Student: The target is a MarR family transcriptional regulator / GNAT acetyltransferase from Sandaracinus amylolyticus: MTTSTTTVPTGERDALRLRASLQRVVRLSGALEPDRTACGLDLSPSHAHALMLLASAPERSLAPRDLAGALGLDKSSATRLVQRMTDAGHLEAARDAENARFVRLALTAKGARAARTVERASLERHARLVAAIPRRERARVLGAIEILAEAMAAVPPGGEG

The starting nanobody, numbered sequentially, is: QVQLVETGGGLVQPGGSLRLSCAASGFISLEDYIGWARQVPGKGLEWVSYISSFGLTRYQDSVKGRFTISRDNAKSTVYLQMNSLKPEDTAVYYCATFLLLGGRRLLPMSWGQGTQVTVSS

Folding the sequences together gives this model.
């Protein structure tokens, strides 16, 4: 066995640390448990996120391309999600009345109720998480996450939409 | 329901300055960015500048160094300081909120009514 005397370059060290930190965050968030529900609803994380996005969108609706982009999903994954949401009675697709070539995805009344339940549970969980962060560190943590998200938007693993 | 109200548009000579204000009322999701888009006559809508809830800013290349976006959280107001104005800056300027997507695509979530900026001799 040979021992390397070469130190890890600073950029590679930072890449390894970032990867490890992100993997830890994902694991601790429970995102690797696809059948878990946080609020008594049997919903995947992407289904719950889609409900909240649609509830905040203009007219509680989005074009399918915009929903896929907002969730970071490829077309086939988004299509499967839309089908699951429709089957659950949360979502309906309709053609635009003025231009039948366009499809919009809108929350049903049942979907809007589910979105409120998901939103409440999400806020409660994140409020507990924030409370676990030392008060003087909260602004720094939140700012760092935003910088990371901006960088992730610029670096295409999923490509440009 | 978010409402966005723009003020500060007007007529100005080339080289002049204007400051646009966008007063926000109602709930704005903190994951949304706030900023400005403009509708140039005869062209499509284009983004100009945006600022995050924590102050991170970006600018379209054509306005960098001339325009400055800022935010006063206590007043729930976003400003666009426009200096060294050119005739090609003539447009209706809209305040909007955006969701930032991959490839830095901006998905508008709310819009103001727009304010006219005219740069002309």
């Amino acid at each position: 066995m040979t021992t390397s005397t070469t130190t890890v370059p600073t950029g590679e060290r930072d890449a390894l640390r970032l990867r490890a930190s992100l993997q830890r965050v994902v694991r601790l968030s429970g995102a690797l448990e696809p059948d878990r529900t946080a609020c008594g609803l049997d919903l995947s994380p992407s289904h719950a996120h889609a409900l909240m996005l649609l509830a905040s969108a203009p007219e509680r609706s989005l074009a399918p391309r915009d929903l896929a982009g907002a969730l970071g999903l490829d077309k086939s994954s988004a299509t499967r999600l839309v089908q699951r949401m429709t089957d659950a009675g949360h979502l309906e697709a309709a053609r635009d009345a003025e231009n039948a070539r366009f499809v919009r995805l809108a929350l049903t009344a049942k979907g809007a109720r589910a979105a409120r339940t998901v939103e409440r549970a999400s806020l409660e969980r994140h409020a507990r998480l924030v409370a676990a962060i030392p008060r003087r560190e909260r602004a720094r943590v939140l700012g760092a996450i935003e910088i990371l998200a901006e960088a992730m938007a610029a670096v295409p693993p999923g490509g440009e939409g | 329901q978010v409402q966005l109200v723009e003020t500060g548009g007007g007529l100005v000579q080339p080289g002049g300055s204007l400051r646009l204000s966008c007063a926000a009322s109602g709930f704005i999701s903190l994951e949304d960015y706030i900023g400005w888009a403009r509708q140039v006559p005869g062209k499509g809508l284009e983004w100009v500048s945006y600022i995050s809830s924590f102050g991170l800013t970006r600018y379209q290349d054509s306005v960098k160094g001339r325009f400055t976006i800022s935010r006063d959280n206590a007043k729930s107001t976003v400003y666009l300081q426009m200096n060294s104005l050119k005739p090609e800056d003539t447009a209706v300027y809209y305040c909007a909120t955006f969701l930032l997507l991959g490839g830095r695509r901006l998905l508008p979530m709310s819009w103001g009514q727009g304010t006219q900026v005219t740069v002309s001799s």

Tutor: Every structure and outcome here comes from prediction, with nothing measured in a lab.

Student: What do Leu56Val in the binder's CDR2 and Leu101Lys in CDR3 do?

Tutor: They are predicted to be very harmful. Originally, Leu56 rests against target Glu150, and Leu101 against target Gly69 and Ala70. The candidate has no reliable placement. Lysine's charge may suit those small helical residues poorly, but either substitution could be responsible.

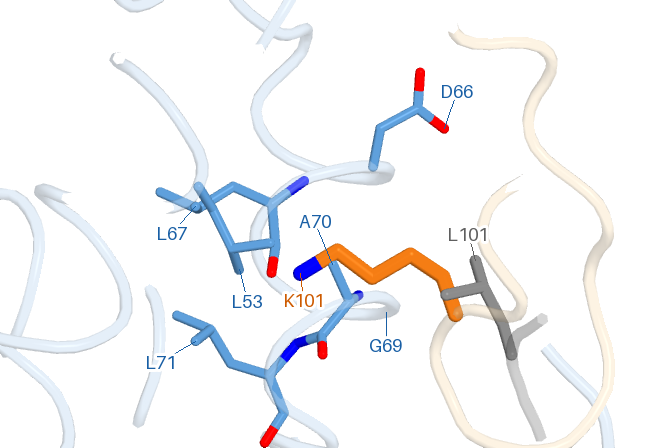
Leu101Lys overlaid on the earlier pose near target Gly69 and Ala70, with the old side chain gray, the new orange and target residues blue. Throughout, dashed lines are the polar contacts of just the one model drawn; a bond that most other predictions lack is treated as absent in the text.

Student: What about Leu101Val with Leu107Asn, both in CDR3?

Tutor: That ranks far below the starting design, with no trustworthy pose. Valine has less reach toward target Ala70, while asparagine replaces a leucine lying against target Asp66. Both could loosen the loop's fit along this helix.

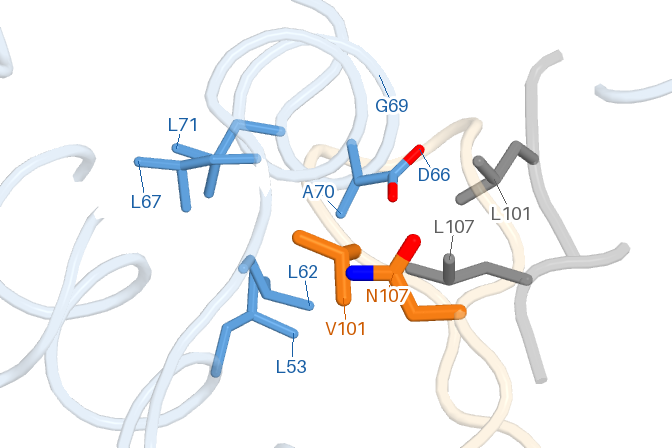
Leu101Val and Leu107Asn overlaid on the earlier pose near target Asp66, Gly69 and Ala70.

Student: And Ser53Ala with Leu56Asp in CDR2?

Tutor: The calculation strongly disfavors them. Ser53 only grazes target Glu146, whereas Leu56 meets target Glu150. Aspartate would bring negative charge toward those glutamates, so repulsion is plausible, though no dependable pose emerges to confirm it.

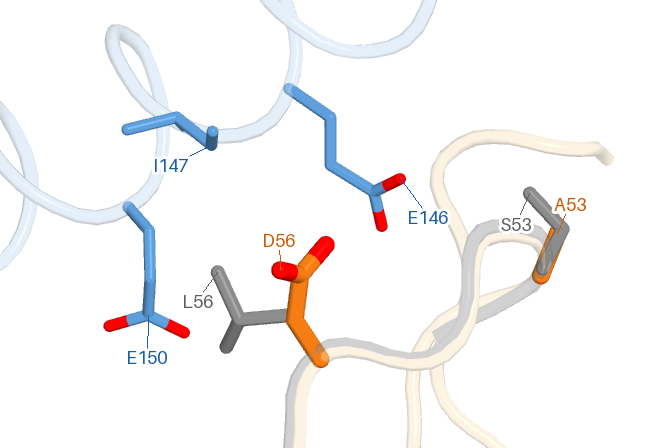
Leu56Asp and Ser53Ala overlaid on the earlier pose near target Glu146, Ile147 and Glu150.

Student: How do Leu100Pro and Gly103Arg fare in CDR3?

Tutor: They are expected to hurt greatly. Leu100 covers target Glu150 and Ala153, and Gly103 forms a backbone-to-backbone hydrogen bond with Ala153. The candidate's placement is uncertain. Proline restricts the backbone and might distort this loop, but its effect is not isolated.

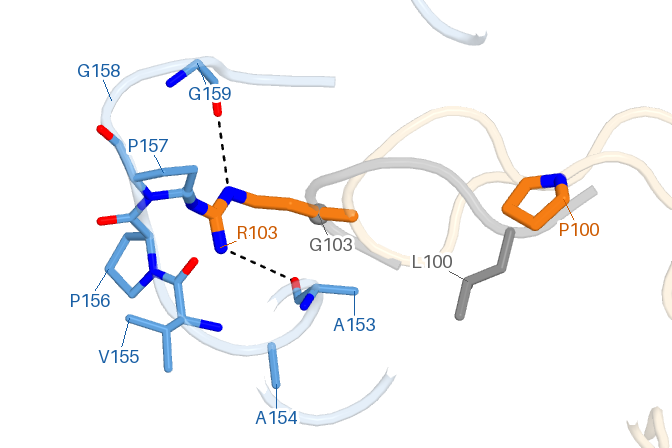
Gly103Arg and Leu100Pro near target Ala153, Ala154 and Pro157.

Student: Suppose we make Phe54Val in CDR2 and Leu99Ala in CDR3.

Tutor: The result is computed to be highly unfavorable. Phe54 lies across target Leu142, Gly143 and Glu146, and Leu99 touches target Ala70. Both replacements offer less nonpolar surface, but without a credible pose the cause stays open.

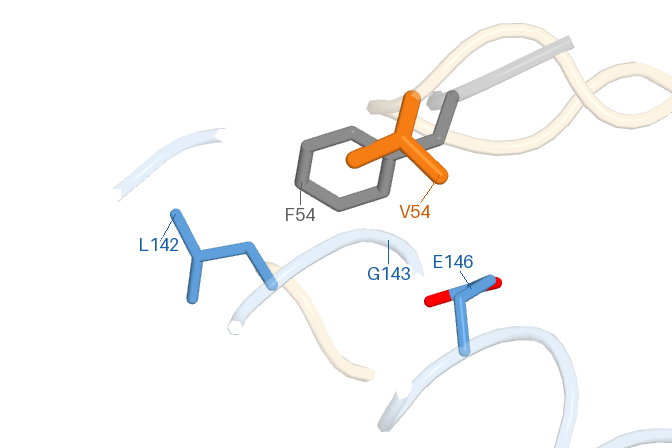
Phe54Val beside target Leu142, Gly143 and Glu146.

Student: What about Phe54Ser with Gly102Arg in CDR3?

Tutor: This ranks higher and becomes the incumbent. Ser54 gives up the ring's packing, keeps the backbone hydrogen bond to target Glu146 and adds one through its hydroxyl, a natural partner for a carboxylate. Gly102 only brushed target Ala153, while Arg102 reaches target Pro157. Binder Ser53 also bonds to Glu146, and binder Arg58 forms a salt bridge with target Glu150. Either substitution may drive the gain.

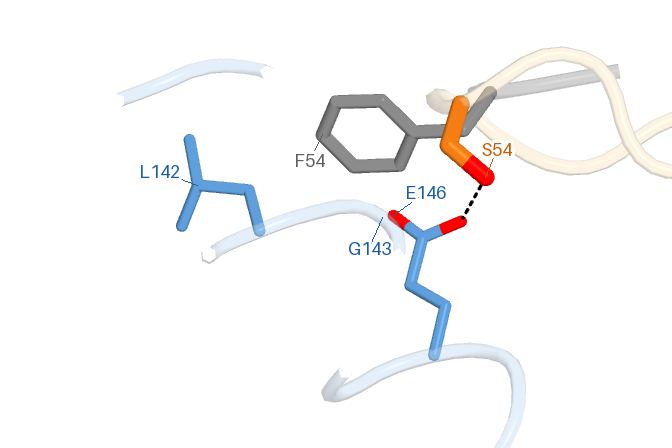
Phe54Ser beside target Leu142, Gly143 and Glu146.

Student: From there, what do Leu30Val in CDR1 and Arg102Leu do?

Tutor: They are predicted to be harmless but no better, so the incumbent stays. Val30 keeps the contact with target Met52 and adds Leu53. Leu102 still meets target Pro157 and adds Ala153, suggesting that position 102 can work without a charge.

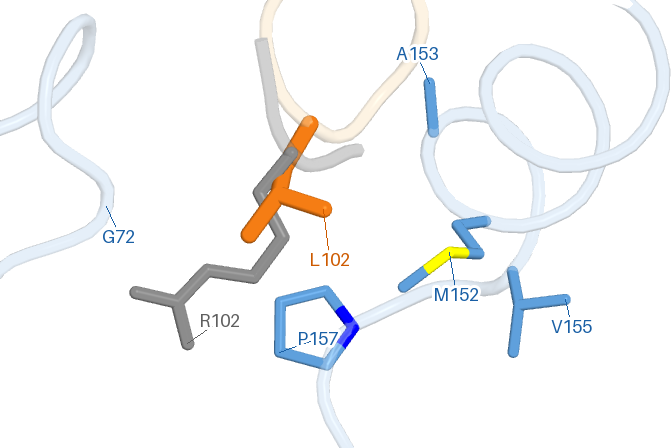
Arg102Leu near target Ala153 and Pro157.

Student: And Ser53Asn with Gly103Tyr?

Tutor: These are predicted to be helpful, and both carry forward. Asn53 loses serine's hydrogen bond to target Glu146 and hardly contacts it. Tyr103 preserves the backbone bond to target Ala153 while lying against target Pro156 and Pro157. Aromatic rings pack well with proline, making tyrosine the likelier contributor, though that is an inference.

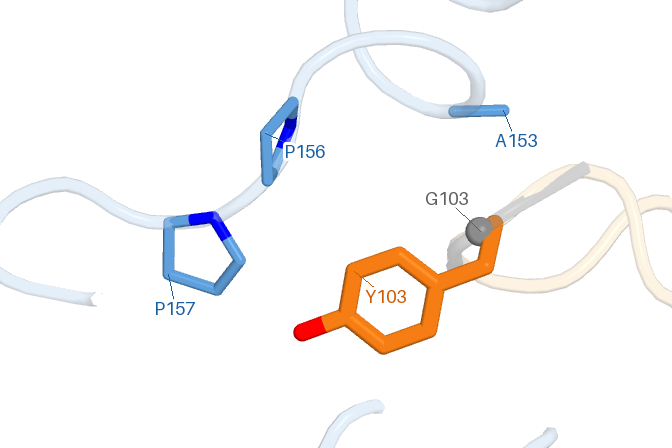
Gly103Tyr beside target Ala153, Pro156 and Pro157.

Student: What happens with Leu30Thr and, in CDR3, Arg104Lys?

Tutor: The ranking is essentially unchanged, and neither is kept. Thr30 turns a glancing contact with target Ser56 into a hydrogen bond. Lys104, like arginine, bonds to target Ala153 through the backbone and touches Ala154. Binder Leu56 loses contact with target Ile147, which may offset the new bond.

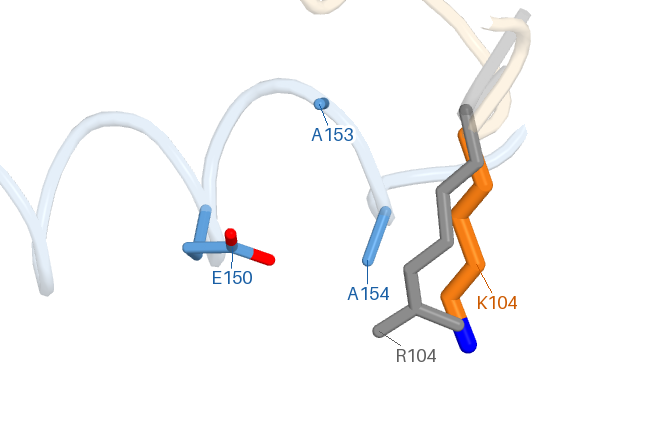
Arg104Lys near target Glu150, Ala153 and Ala154.

Student: How about Asn53Arg with Leu100Arg?

Tutor: The calculation heavily disfavors them. Arg53 leans on target Glu146, but Arg100 keeps only target Ala153, losing leucine's contact with Glu150. Neither forms a salt bridge. Binder Arg104 also parts from Ala153 and Ala154, and binder Leu56 from Glu146. Adding positive charge near these glutamates apparently cannot make up for a poorer fit.

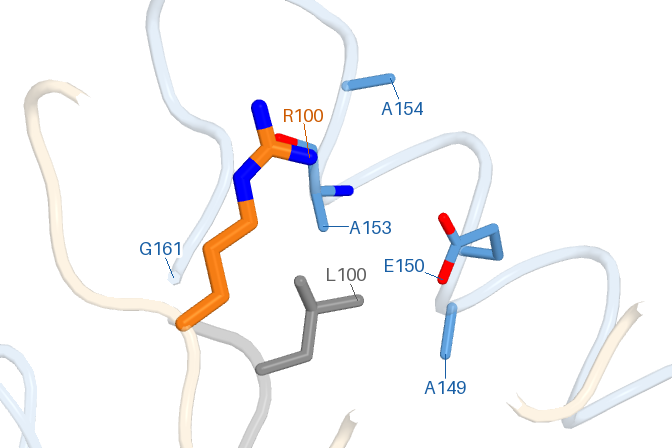
Leu100Arg near target Glu150, Ala153 and Ala154.

Student: And Leu56Met with Arg104Phe?

Tutor: They are computed to be roughly neutral, so the incumbent holds. Met56, still nonpolar, keeps target Ile147 and trades Glu146 for Glu150. Phe104 loses the backbone bond to target Ala153 but rests against Glu150 and Ala154. Position 104 seems able to do without positive charge.

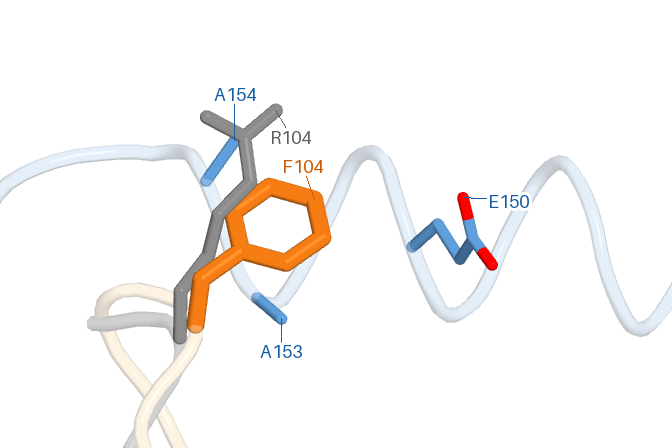
Arg104Phe near target Glu150, Ala153 and Ala154.

Student: What about Leu101Val with Leu107Lys?

Tutor: That ranks much lower, with no convincing placement. The leucines sit against target Gly69, Ala70 and Asp66. Lysine could in principle pair with Asp66, yet the candidate fares poorly, as with asparagine there. Both candidates carry Val101, which alone might explain them.

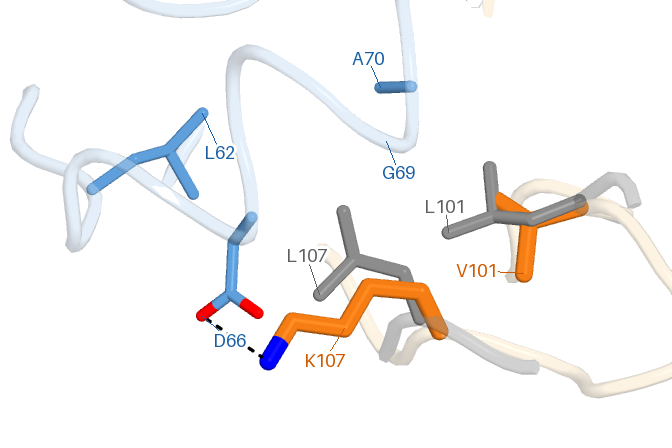
Leu101Val and Leu107Lys near target Asp66, Gly69 and Ala70.

Student: What do Asp32His and Ile34Leu do in CDR1?

Tutor: They are expected to help, giving a new incumbent. Asp32 had no stable target contact, whereas His32, whose ring can donate or accept hydrogen bonds, bonds to target Ser56. Position 34 makes no lasting contact either way, so any effect is probably indirect. Binder Glu31 and Tyr50 gain hydrogen bonds to target His49 and Glu150 respectively, and binder Leu99 regains target Ala70.

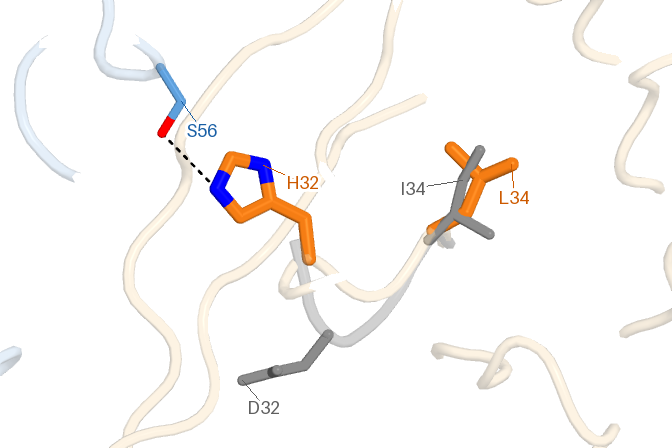
Asp32His and Ile34Leu, shown with target Ser56.

Student: And Tyr50Phe with Ser54Tyr in CDR2?

Tutor: They are computed to be unfavorable, and the incumbent stays. Phe50 lacks the hydroxyl that bonded to target Glu150 and loses that contact. Tyr54 covers target Leu142, Gly143 and Glu146 as the original phenylalanine did, keeping the backbone bond but losing serine's side-chain bond to Glu146. Binder Glu31 also releases target His49, and binder Arg102 leaves target Pro157. Well-placed hydroxyls seem worth more here than extra ring surface.

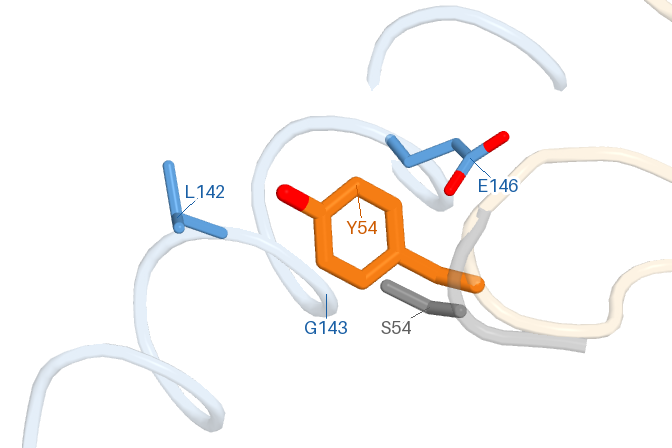
Ser54Tyr beside target Leu142, Gly143 and Glu146.

Student: How do Ser54Pro and Leu107Pro compare?

Tutor: They rank far below the incumbent. Pro54 touches target Glu146 but has neither a backbone NH nor a hydroxyl to continue serine's bonding. Pro107 still meets target Asp66. Binder Ser52 and His32 lose their bonds to target Glu146 and Ser56, and binder Arg102 leaves target Gly72. New contacts from binder Tyr33 to Glu146 and binder Met109 to target Leu62 apparently do not compensate.

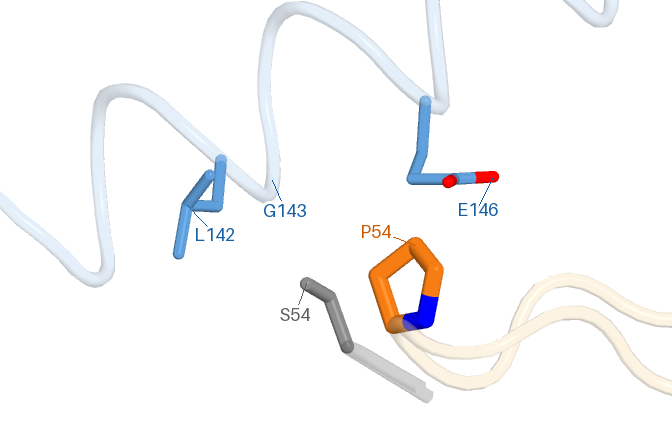
Ser54Pro beside target Leu142, Gly143 and Glu146.

Student: What about Glu31Tyr in CDR1 with Leu101Arg?

Tutor: The pair is predicted to be very harmful and is dropped. Tyr31 loses glutamate's bond to target His49 and finds no steady partner. Arg101 keeps target Gly69 but loses Ala70, whose methyl group probably suits leucine better. Binder His32 also leaves target Ser56, and binder Arg102 leaves target Gly72 and Pro157.

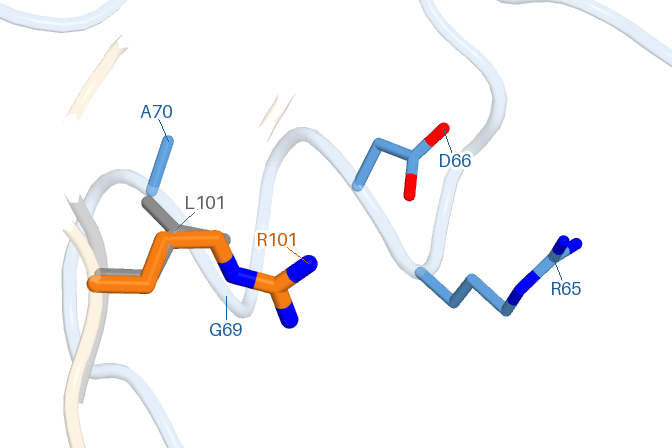
Leu101Arg near target Asp66, Gly69 and Ala70.

Student: Which design is best overall?

Tutor: The one carrying Asp32His, Ile34Leu, Ser53Asn, Phe54Ser, Gly102Arg and Gly103Tyr. It ranks far above the start, with moderate confidence in its predicted interface: QVQLVETGGGLVQPGGSLRLSCAASGFISLEHYLGWARQVPGKGLEWVSYISNSGLTRYQDSVKGRFTISRDNAKSTVYLQMNSLKPEDTAVYYCATFLLLRYRRLLPMSWGQGTQVTVSS

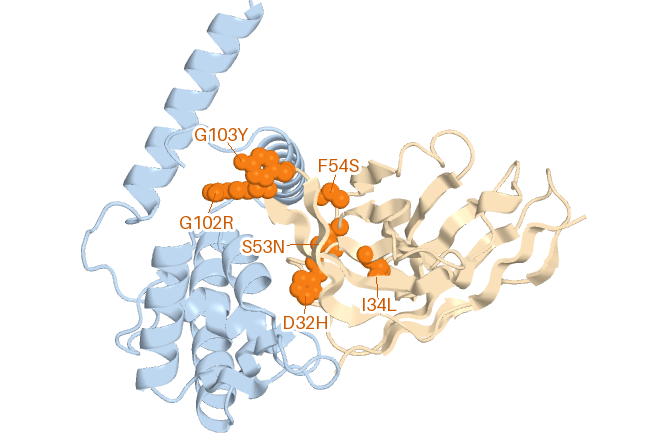
The final complex, with the target pale blue, the binder pale orange and side chains that differ from the start as orange spheres.

Student: What does this target want from a binder?

Tutor: The predictions favor hydroxyls facing its helical glutamates: binder Ser52 and Ser54 at Glu146, and Tyr33 and Tyr50 at Glu150, with nonpolar leucine or methionine at 56 against target Ile147. In CDR1, they favor polar partners, Glu31 for target His49 and His32 for target Ser56.

In CDR3, they favor leucines at 99 and 101 against target Ala70, at 100 against Glu150 and Ala153, and at 107 against Asp66. Backbone bonding to Ala153 and bulk beside the target's prolines, from Tyr103 and arginine or leucine at 102, also fare well. Binder positions 30 and 104 look tolerant.

Since substitutions always come in pairs, individual blame is uncertain. Still, the predictions argue against shortening or charging those CDR3 leucines, placing aspartate at 56, removing the hydroxyls that meet the glutamates, or putting proline at 54, 100 or 107.